Student: The target is a bacterial transcriptional regulator of the HxlR family, and the starting binder is a nanobody. Residues are numbered sequentially along each chain as shown.
Target sequence: MKKQRKPSDFCCPVELTLNVIGGKWKSVILFYLINKGTLRFNEFRRLMPRITLQMLTNQLRELEVDGVVHREVYPQVPPKVEYSLTPFGKSLEPIILLMLEWGRRHEKRLLAGTGEGAEAPLEEMGAPVEVPVRPPRRAYPGRA
Starting nanobody: EVQLVESGGGLVQAGGSLRLSCVASGIILEGYILAWYRQPPGNERDWVATISPHSTVYADSVKGRFTVSRDNAKNTLYLQMNSLEPEDTATYYCWDWDRKIWGQGTLVTVSS

Modelled complex:
Amino acid sequence: MKKQRKPSDFCCPVELTLNVIGGKWKSVILFYLINKGTLRFNEFRRLMPRITLQMLTNQLRELEVDGVVHREVYPQVPPKVEYSLTPFGKSLEPIILLMLEWGRRHEKRLLAGTGEGAEAPLEEMGAPVEVPVRPPRRAYPGRA
Amino acid sequence: EVQLVESGGGLVQAGGSLRLSCVASGIILEGYILAWYRQPPGNERDWVATISPHSTVYADSVKGRFTVSRDNAKNTLYLQMNSLEPEDTATYYCWDWDRKIWGQGTLVTVSS
């Protein structure tokens, strides 16, 4: 776990939470791990196409150091690397779910009140699409 | 064909209870983030509750009255609604956050 802490400098526990999930990308990474279970590095890049390689590397490393994300390396050629939530990371799920739904509920307002982005996904019936079904993996590293 | 189909809606007196079901076909619900939304007459869809593999969260207006659960063996998401109020009148939809699909909706009418 990362030891980056300043107990005497924080004003409330929200700051402690933000040290773990703050910034643009960490909460989004956690959402995808909750929703997909286990992901490889390039799968994150596909889901978040605007993140740079260096930024994704740093975000995942910080989440791993903080004990929120587990990184598993499978010894093969080339090596397979997978990311999943630790048990500690799973405790963040209610927070991430509330962030998700708050953002969706207020999307029109947050897009400067003139945007229409929130209406399309909520009001349209989903079209039938073949979606690859991925069995959920345990967030704790499994042995083959 | 991938579909979500809600059922269990109907007319109920205030203070009553209903249980809604959302049955999936063509996909498996286990392990995914799923949600219930509702659309009151003449209004936008509003969030009700969201369930992930290890957590469930609720809108403040339904806490203590509504419970989400899932039955993985039946590939079904449930919404148990107790202590219904006229303000709960709406078409209720299930939503899959991964596949981004809506169900067709089921109408709940709560009479005073």
Every structure and every change in binding we discuss is computed by a model from predicted interfaces, not measured. The first design makes three changes: S to R at position 52, P to K at position 53 and R to S at position 99. Do they impair binding to the target?

Tutor: Yes, predicted binding is badly impaired, so the starting nanobody stays the baseline. In the baseline, the binder's S52, in CDR2, hydrogen-bonds to the target's E93 and touches its L97. P53 only grazes I34 and E93, and R99, in CDR3, has no lasting contact. With the changes, the model can't place the binder with confidence. One possible reason is size: arginine is far bulkier than serine at a close contact.

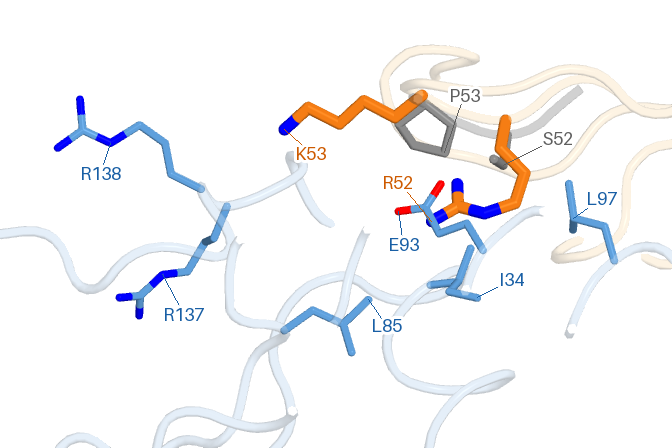
S to R at position 52 and P to K at position 53 near the target's E93 and L97, with old side chains gray, new ones orange and target residues blue. These views use one predicted model apiece and draw its polar contacts as dashes; the text goes by what most predictions agree on, which may be fewer bonds.

Student: Next, A to R at position 35 with S to T at position 55. Would you keep this variant or drop it?

Tutor: Drop it; predicted binding suffers greatly. In the baseline, A35, in CDR1, lies lightly against the target's E101, and S55, in CDR2, rests on P94. The variant has no reliable predicted pose. Arginine's charge is opposite to that of E101, but its size is probably too much for a spot held by small alanine. The two changes came together, so the blame can't be divided.

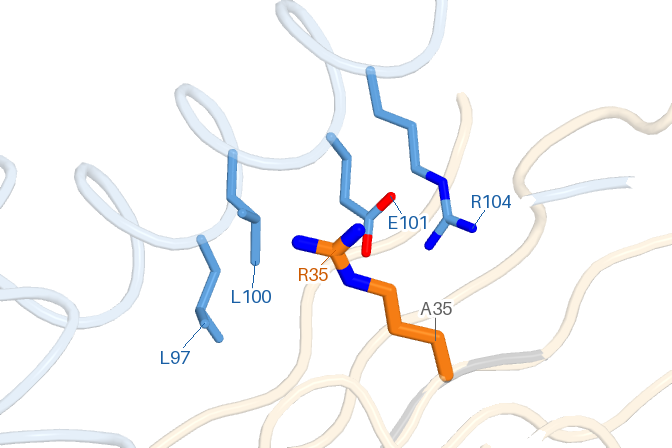
A to R at position 35, shown with the target's L97, L100, E101 and R104.

Student: If S became N at position 52 and R became W at position 99, would you call the result a stronger or weaker binder?

Tutor: Weaker, by a large predicted margin, so the baseline is unchanged. S52 again stands to lose its hydrogen bond to the target's E93 and its contact with L97, while R99 had no steady partner to lose. The model finds no dependable pose. Asparagine is polar like serine but larger, so crowding at position 52 is a plausible cause, though the tryptophan may share it.

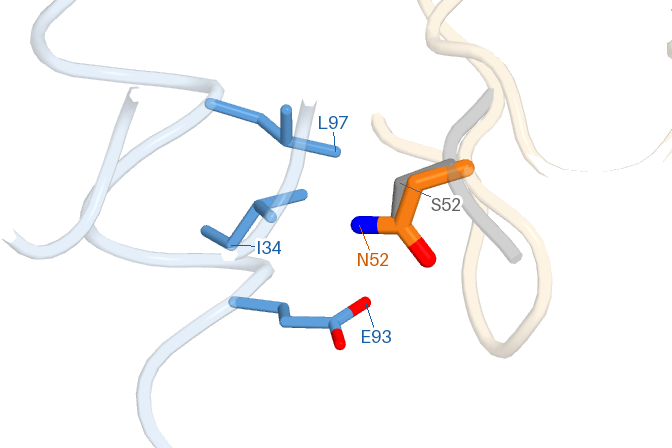
S to N at position 52, beside the target's I34, E93 and L97.

Student: Categorise S to T at position 52 with S to D at position 55: affinity-enhancing, affinity-reducing or affinity-neutral?

Tutor: Affinity-reducing, strongly so in the prediction. S52 contacts the target's E93 and L97, and S55 sits on P94, right beside E93 in the sequence. Once both are changed, the binder has no trustworthy placement. Aspartate brings a negative charge close to the negative E93, which probably hurts, but the threonine can't be cleared.

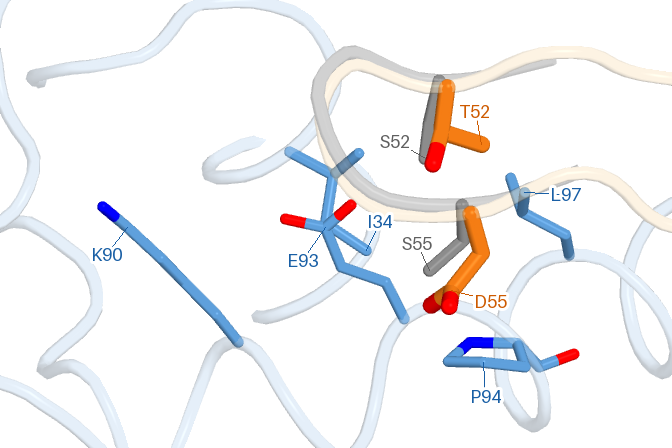
S to T at position 52 and S to D at position 55, near the target's K90, E93, P94 and L97.

Student: Now a single change, D to L at position 98. Does it impair binding?

Tutor: No, predicted binding improves, and this design becomes the baseline. D98, in CDR3, had a salt bridge to the target's K36 and a hydrogen bond to N35. L98 gives up both and instead lies against F31, Y32, N35 and K36 of the target. The pose shifts, and the binder's Y37 gains a hydrogen bond to R104. Leucine's nonpolar side chain likely suits the aromatic F31 and Y32 better than a charge does.

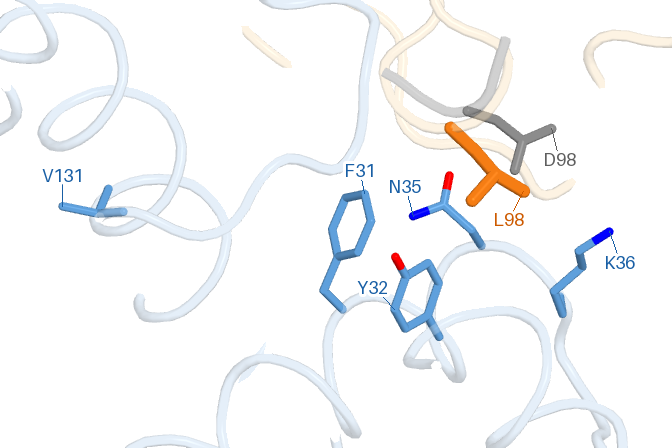
D to L at position 98, against the target's F31, Y32, N35 and K36.

Student: On that baseline, take Y to L at position 32 and L to Y at position 98. Keep the variant or drop it?

Tutor: Drop it; predicted binding is worse. The binder's Y32, in CDR1, lightly touched the target's N35 and K36, and L32 lightly touches N35 alone. At position 98 the pose shifts: tyrosine keeps K36 and picks up V133, but loses F31, Y32 and N35. The larger, more polar tyrosine may fit that patch less well than leucine, though the pair was tried together.

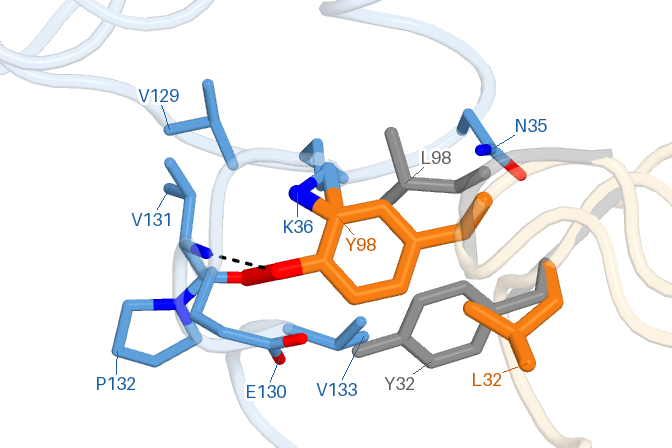
Y to L at position 32 and L to Y at position 98, with the target's N35, K36 and V133.

Student: If P became M at position 53, V became E at position 57 and K became V at position 100, would the binder be stronger or weaker?

Tutor: Weaker, by a wide predicted margin. In the baseline, P53 rests on the target's I34, V57 sits against P94, L97 and L98, and K100 has a slight contact with P128. None of this survives in a confident pose. The likeliest culprit is glutamate, which puts a charge among nonpolar residues, but three changes at once prove nothing about any one.

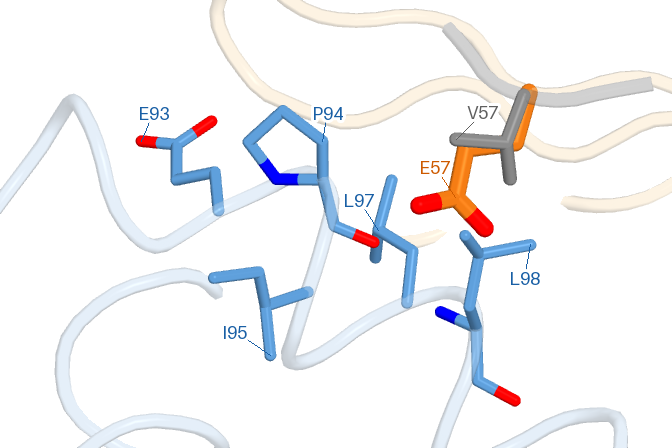
V to E at position 57, facing the target's P94, L97 and L98.

Student: Categorise Y to N at position 32 with H to M at position 54.

Tutor: Affinity-reducing, according to the model, so the baseline holds. N32 still brushes the target's N35 but no longer K36. H54, in CDR2, touches K90 and E93 and hydrogen-bonds to E93 through both its side chain and its backbone. M54 keeps the backbone bond and some contact with E93, but loses K90 and the side-chain bond. Methionine is much less polar than histidine, which may explain part of the loss.

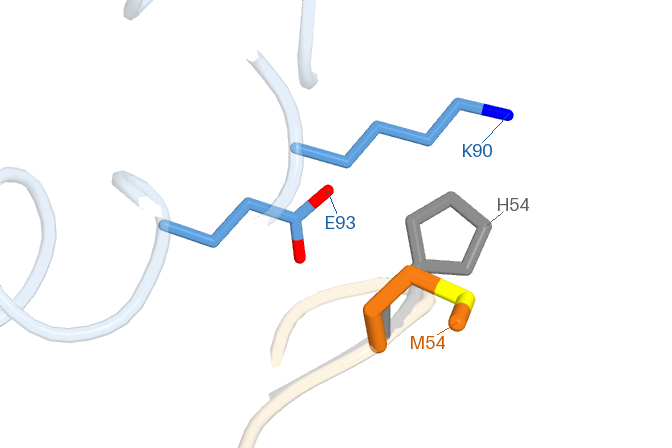
H to M at position 54, next to the target's K90 and E93.

Student: Does the trio of G to A at position 31, V to A at position 57 and W to L at position 97 impair binding?

Tutor: Yes, predicted binding is severely impaired. W97, in CDR3, spans the target's F31, L100, E101 and R104 and hydrogen-bonds to E101. V57 covers P94, L97 and L98, while G31 only skims I34 and N35. The variant yields no convincing pose. Leucine is smaller than tryptophan and can't form its side-chain hydrogen bond, a probable factor, though the two alanines may contribute.

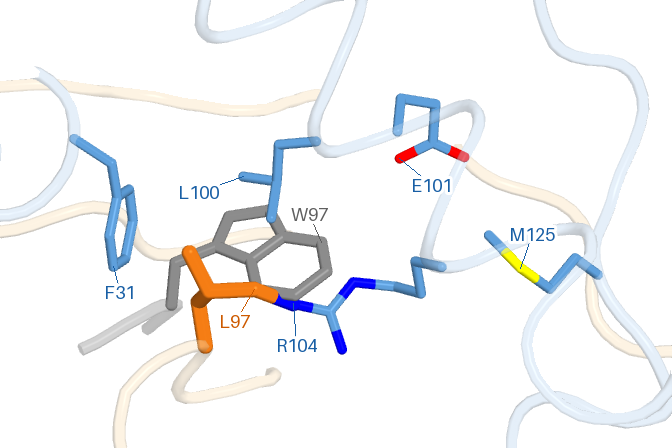
W to L at position 97, by the target's F31, L100, E101 and R104.

Student: What about I to P at position 33, P to I at position 53 and S to G at position 55? Keep or drop?

Tutor: Drop it; predicted binding collapses. I33, in CDR1, nestles against the target's F31, I34, N35 and L97, and its backbone hydrogen-bonds to N35. P53 rests on I34, and S55 on E93 and P94. The model loses confidence in all of these. Proline is smaller than isoleucine and rigid, so it may disturb position 33 most, but this design can't separate the three.

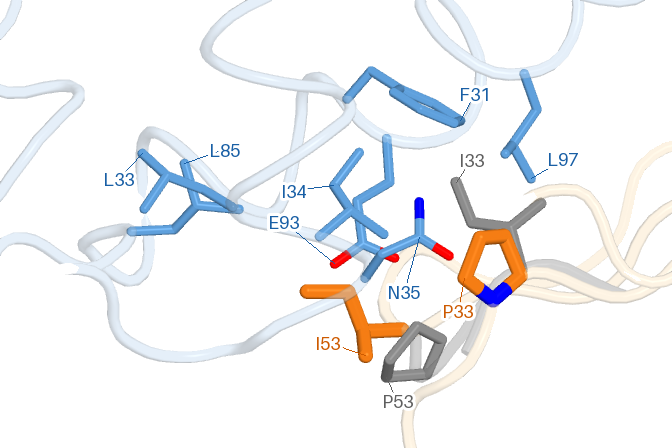
I to P at position 33 and P to I at position 53, around the target's F31, I34, N35 and L97.

Student: If G became A at position 31 and T became R at position 50, stronger or weaker?

Tutor: Weaker, and by a lot in the prediction. T50, in CDR2, touches the target's L97 and E101 and hydrogen-bonds to E101. G31 makes only slight contact with I34 and N35. No firm pose emerges. Arginine could in principle attract E101, so its bulk in a close-fitting spot is the more likely problem, with the alanine's share unknown.

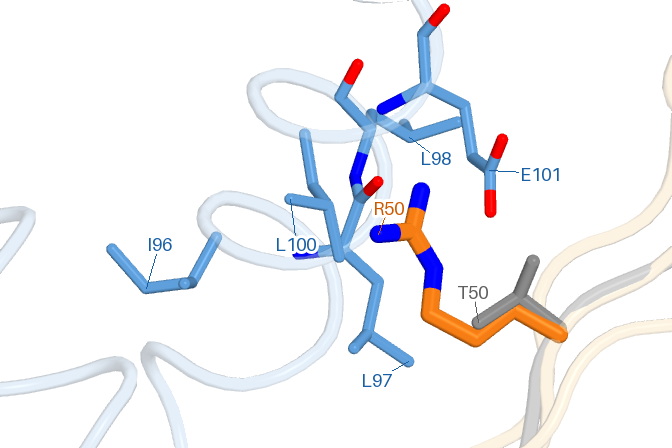
T to R at position 50, near the target's L97, L98 and E101.

Student: Categorise Y to L at position 32 together with P to R at position 53.

Tutor: Affinity-enhancing, the model predicts, and this design is the new baseline. The contacts hardly explain it: L32 lightly touches the target's N35 and no longer K36, while R53 trades P53's contact with I34 for a slight one with E93. Arginine's positive charge near negative E93 may help, but neither change has been tested alone.

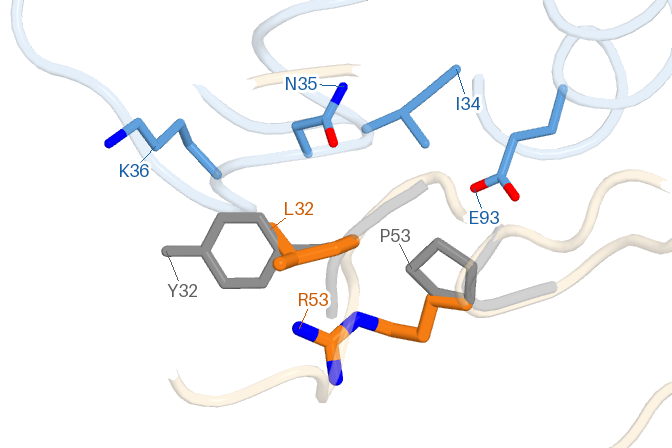
Y to L at position 32 and P to R at position 53, by the target's I34, N35, K36 and E93.

Student: From there, does L to N at position 32 impair binding?

Tutor: No; predicted binding is left about as it was, and the baseline keeps L32. Either residue only grazes the target's N35. The binder's Y37 loses its contact with E101, without a visible cost overall. With so little contact at position 32, the switch from nonpolar to polar probably has little to act on.

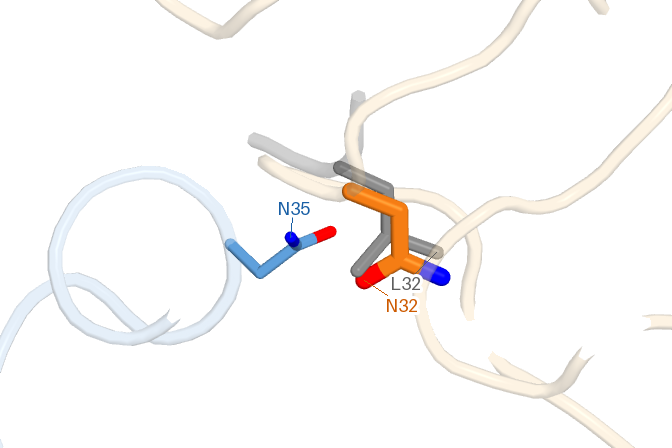
L to N at position 32, beside the target's N35.

Student: I to M at position 33 and R to S at position 53: keep the variant or drop it?

Tutor: Drop it; predicted binding falls sharply. M33 still meets the target's F31, I34, N35 and L97, but loses L100 and the backbone hydrogen bond to N35. S53 touches E93 as lightly as R53 did. Elsewhere, T50 loses its contact and hydrogen bond with E101, and Y37 its contact there. K100 gains a hydrogen bond to the backbone of L122, which doesn't make up for it. Methionine's different shape may unsettle this part of the interface, but serine also removes a positive charge near E93.

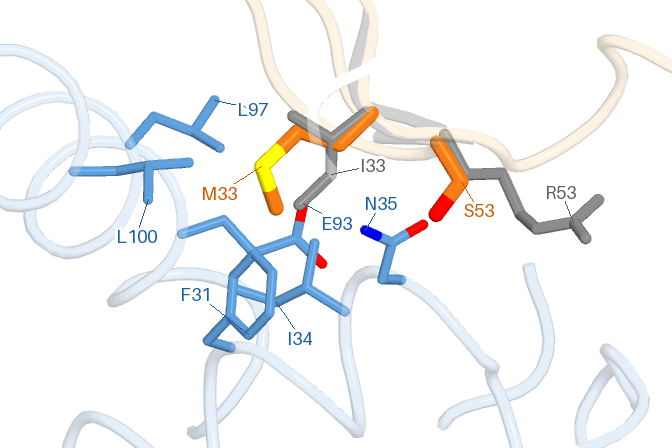
I to M at position 33 and R to S at position 53, among the target's F31, I34, N35, E93 and L97.

Student: If R became G at position 53 and L became M at position 98, stronger or weaker?

Tutor: Weaker, in the model's estimate, so the baseline stays. The listed contacts don't show why: G53 still grazes the target's E93, and M98 touches the same Y32, N35 and K36 as L98 did. Losing arginine's positive charge near E93 is one possible reason, but the methionine could matter too.

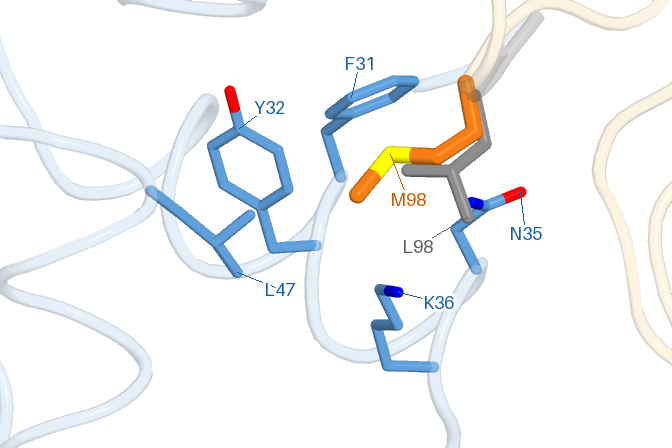
L to M at position 98, against the target's F31, Y32, N35 and K36.

Student: Categorise I to L at position 33, V to L at position 57 and L to M at position 98.

Tutor: Affinity-reducing, with a large predicted drop. L33 keeps its backbone hydrogen bond to the target's N35 but loses I34 and L100. L57 holds V57's contacts, and M98 gains F31 while keeping Y32 and N35 but not K36. S55 gains a hydrogen bond to E93, yet T50 loses E101 entirely and S52 loses L97. All three new side chains are nonpolar, so shape may matter more than polarity here, but no single change can be blamed.

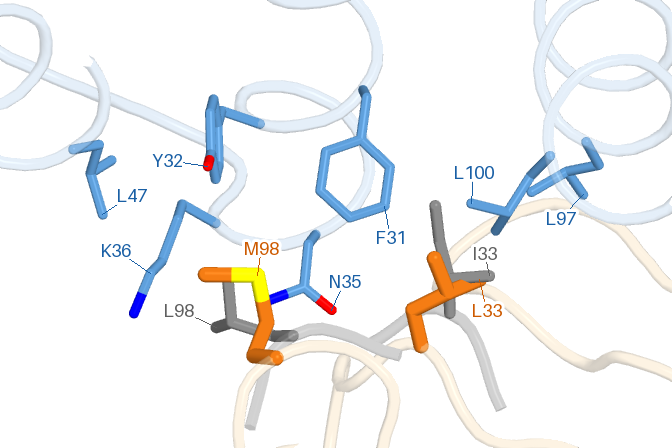
I to L at position 33 and L to M at position 98, near the target's F31, Y32, N35, K36 and L100.

Student: Does combining I to D at position 28, S to G at position 52 and R to H at position 99 impair binding?

Tutor: No, predicted binding improves, and this becomes the baseline. Position 28, in CDR1, has no lasting contact either way. G52 gives up S52's hydrogen bond to the target's E93 and only skims E93 and L97. R53 now hydrogen-bonds through its side chain to the backbone of I34 and N35, and through its own backbone to E93. H54 loses its side-chain bond to E93, and Y37 its contact with E101. R99 had sat near K36, a like charge, so histidine may relieve some repulsion; the credit still belongs to the trio.

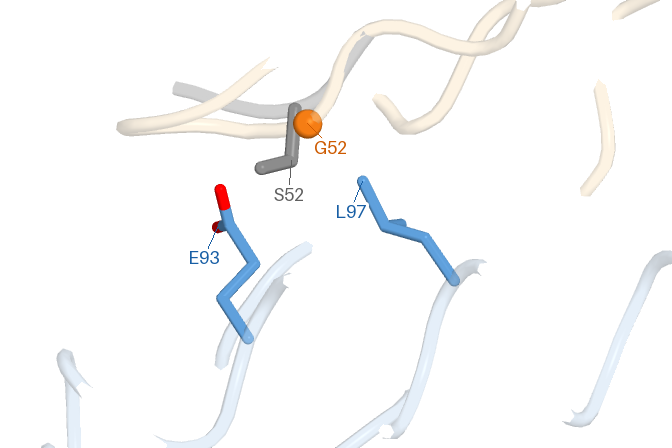
S to G at position 52, with the target's E93 and L97.

Student: And I to P at position 101: keep it or drop it?

Tutor: Drop it; predicted binding is far worse. Position 101, in CDR3, has no lasting target contact before or after, so the harm seems indirect. L32 loses the target's N35, I33 loses L100 and Y37 loses R104. Proline's rigidity may disturb how the loop is held. As the only change, it carries the blame alone.

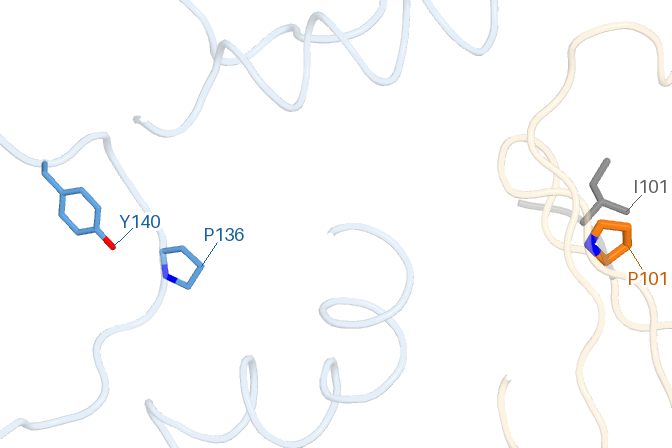
I to P at position 101, with the target's P136 and Y140 nearby.

Student: So which design finishes best?

Tutor: The one with D28, G52 and H99, which also carries L32, R53 and L98. It is predicted to bind far better than the starting nanobody.
Final sequence: EVQLVESGGGLVQAGGSLRLSCVASGIDLEGLILAWYRQPPGNERDWVATIGRHSTVYADSVKGRFTVSRDNAKNTLYLQMNSLEPEDTATYYCWDWLHKIWGQGTLVTVSS

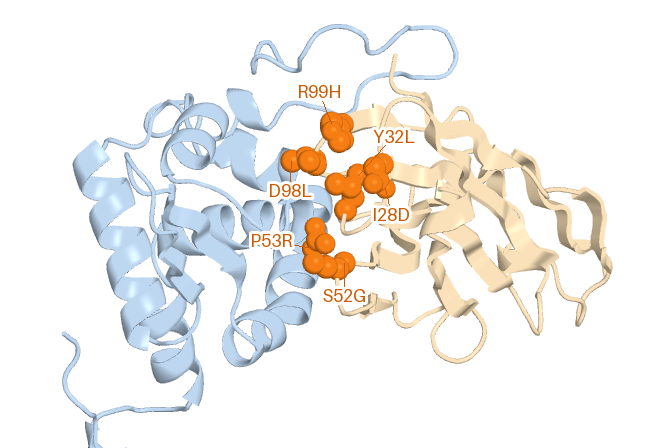
The whole final complex, with the target pale blue, the binder pale orange and the side chains that differ from the start as orange spheres.

Student: What does this target want from a binder?

Tutor: The predictions favor a nonpolar core with polar contacts around it. At position 98, leucine beats aspartate in a direct test against the target's F31, Y32, N35 and K36; tyrosine and methionine appear only in weaker designs. Keep I33 by F31, I34, N35, L97 and L100, since proline, methionine and leucine there all come with large losses. Keep V57 over P94, L97 and L98, and avoid a charge there. W97 and T50 both reach E101, and their replacements appear only in failed designs.

Around E93, the predictions favor a small residue at position 52: glycine is in an improved design, while arginine, asparagine and threonine are in failed ones. They also favor arginine at position 53, serine at 55 and histidine at 54. Position 32 is forgiving, as leucine and asparagine score alike. Avoid proline at 101, the one clear single-change failure, and be wary of arginine at 35. Most of the other lessons come from combined changes, so treat them as leads to test one at a time.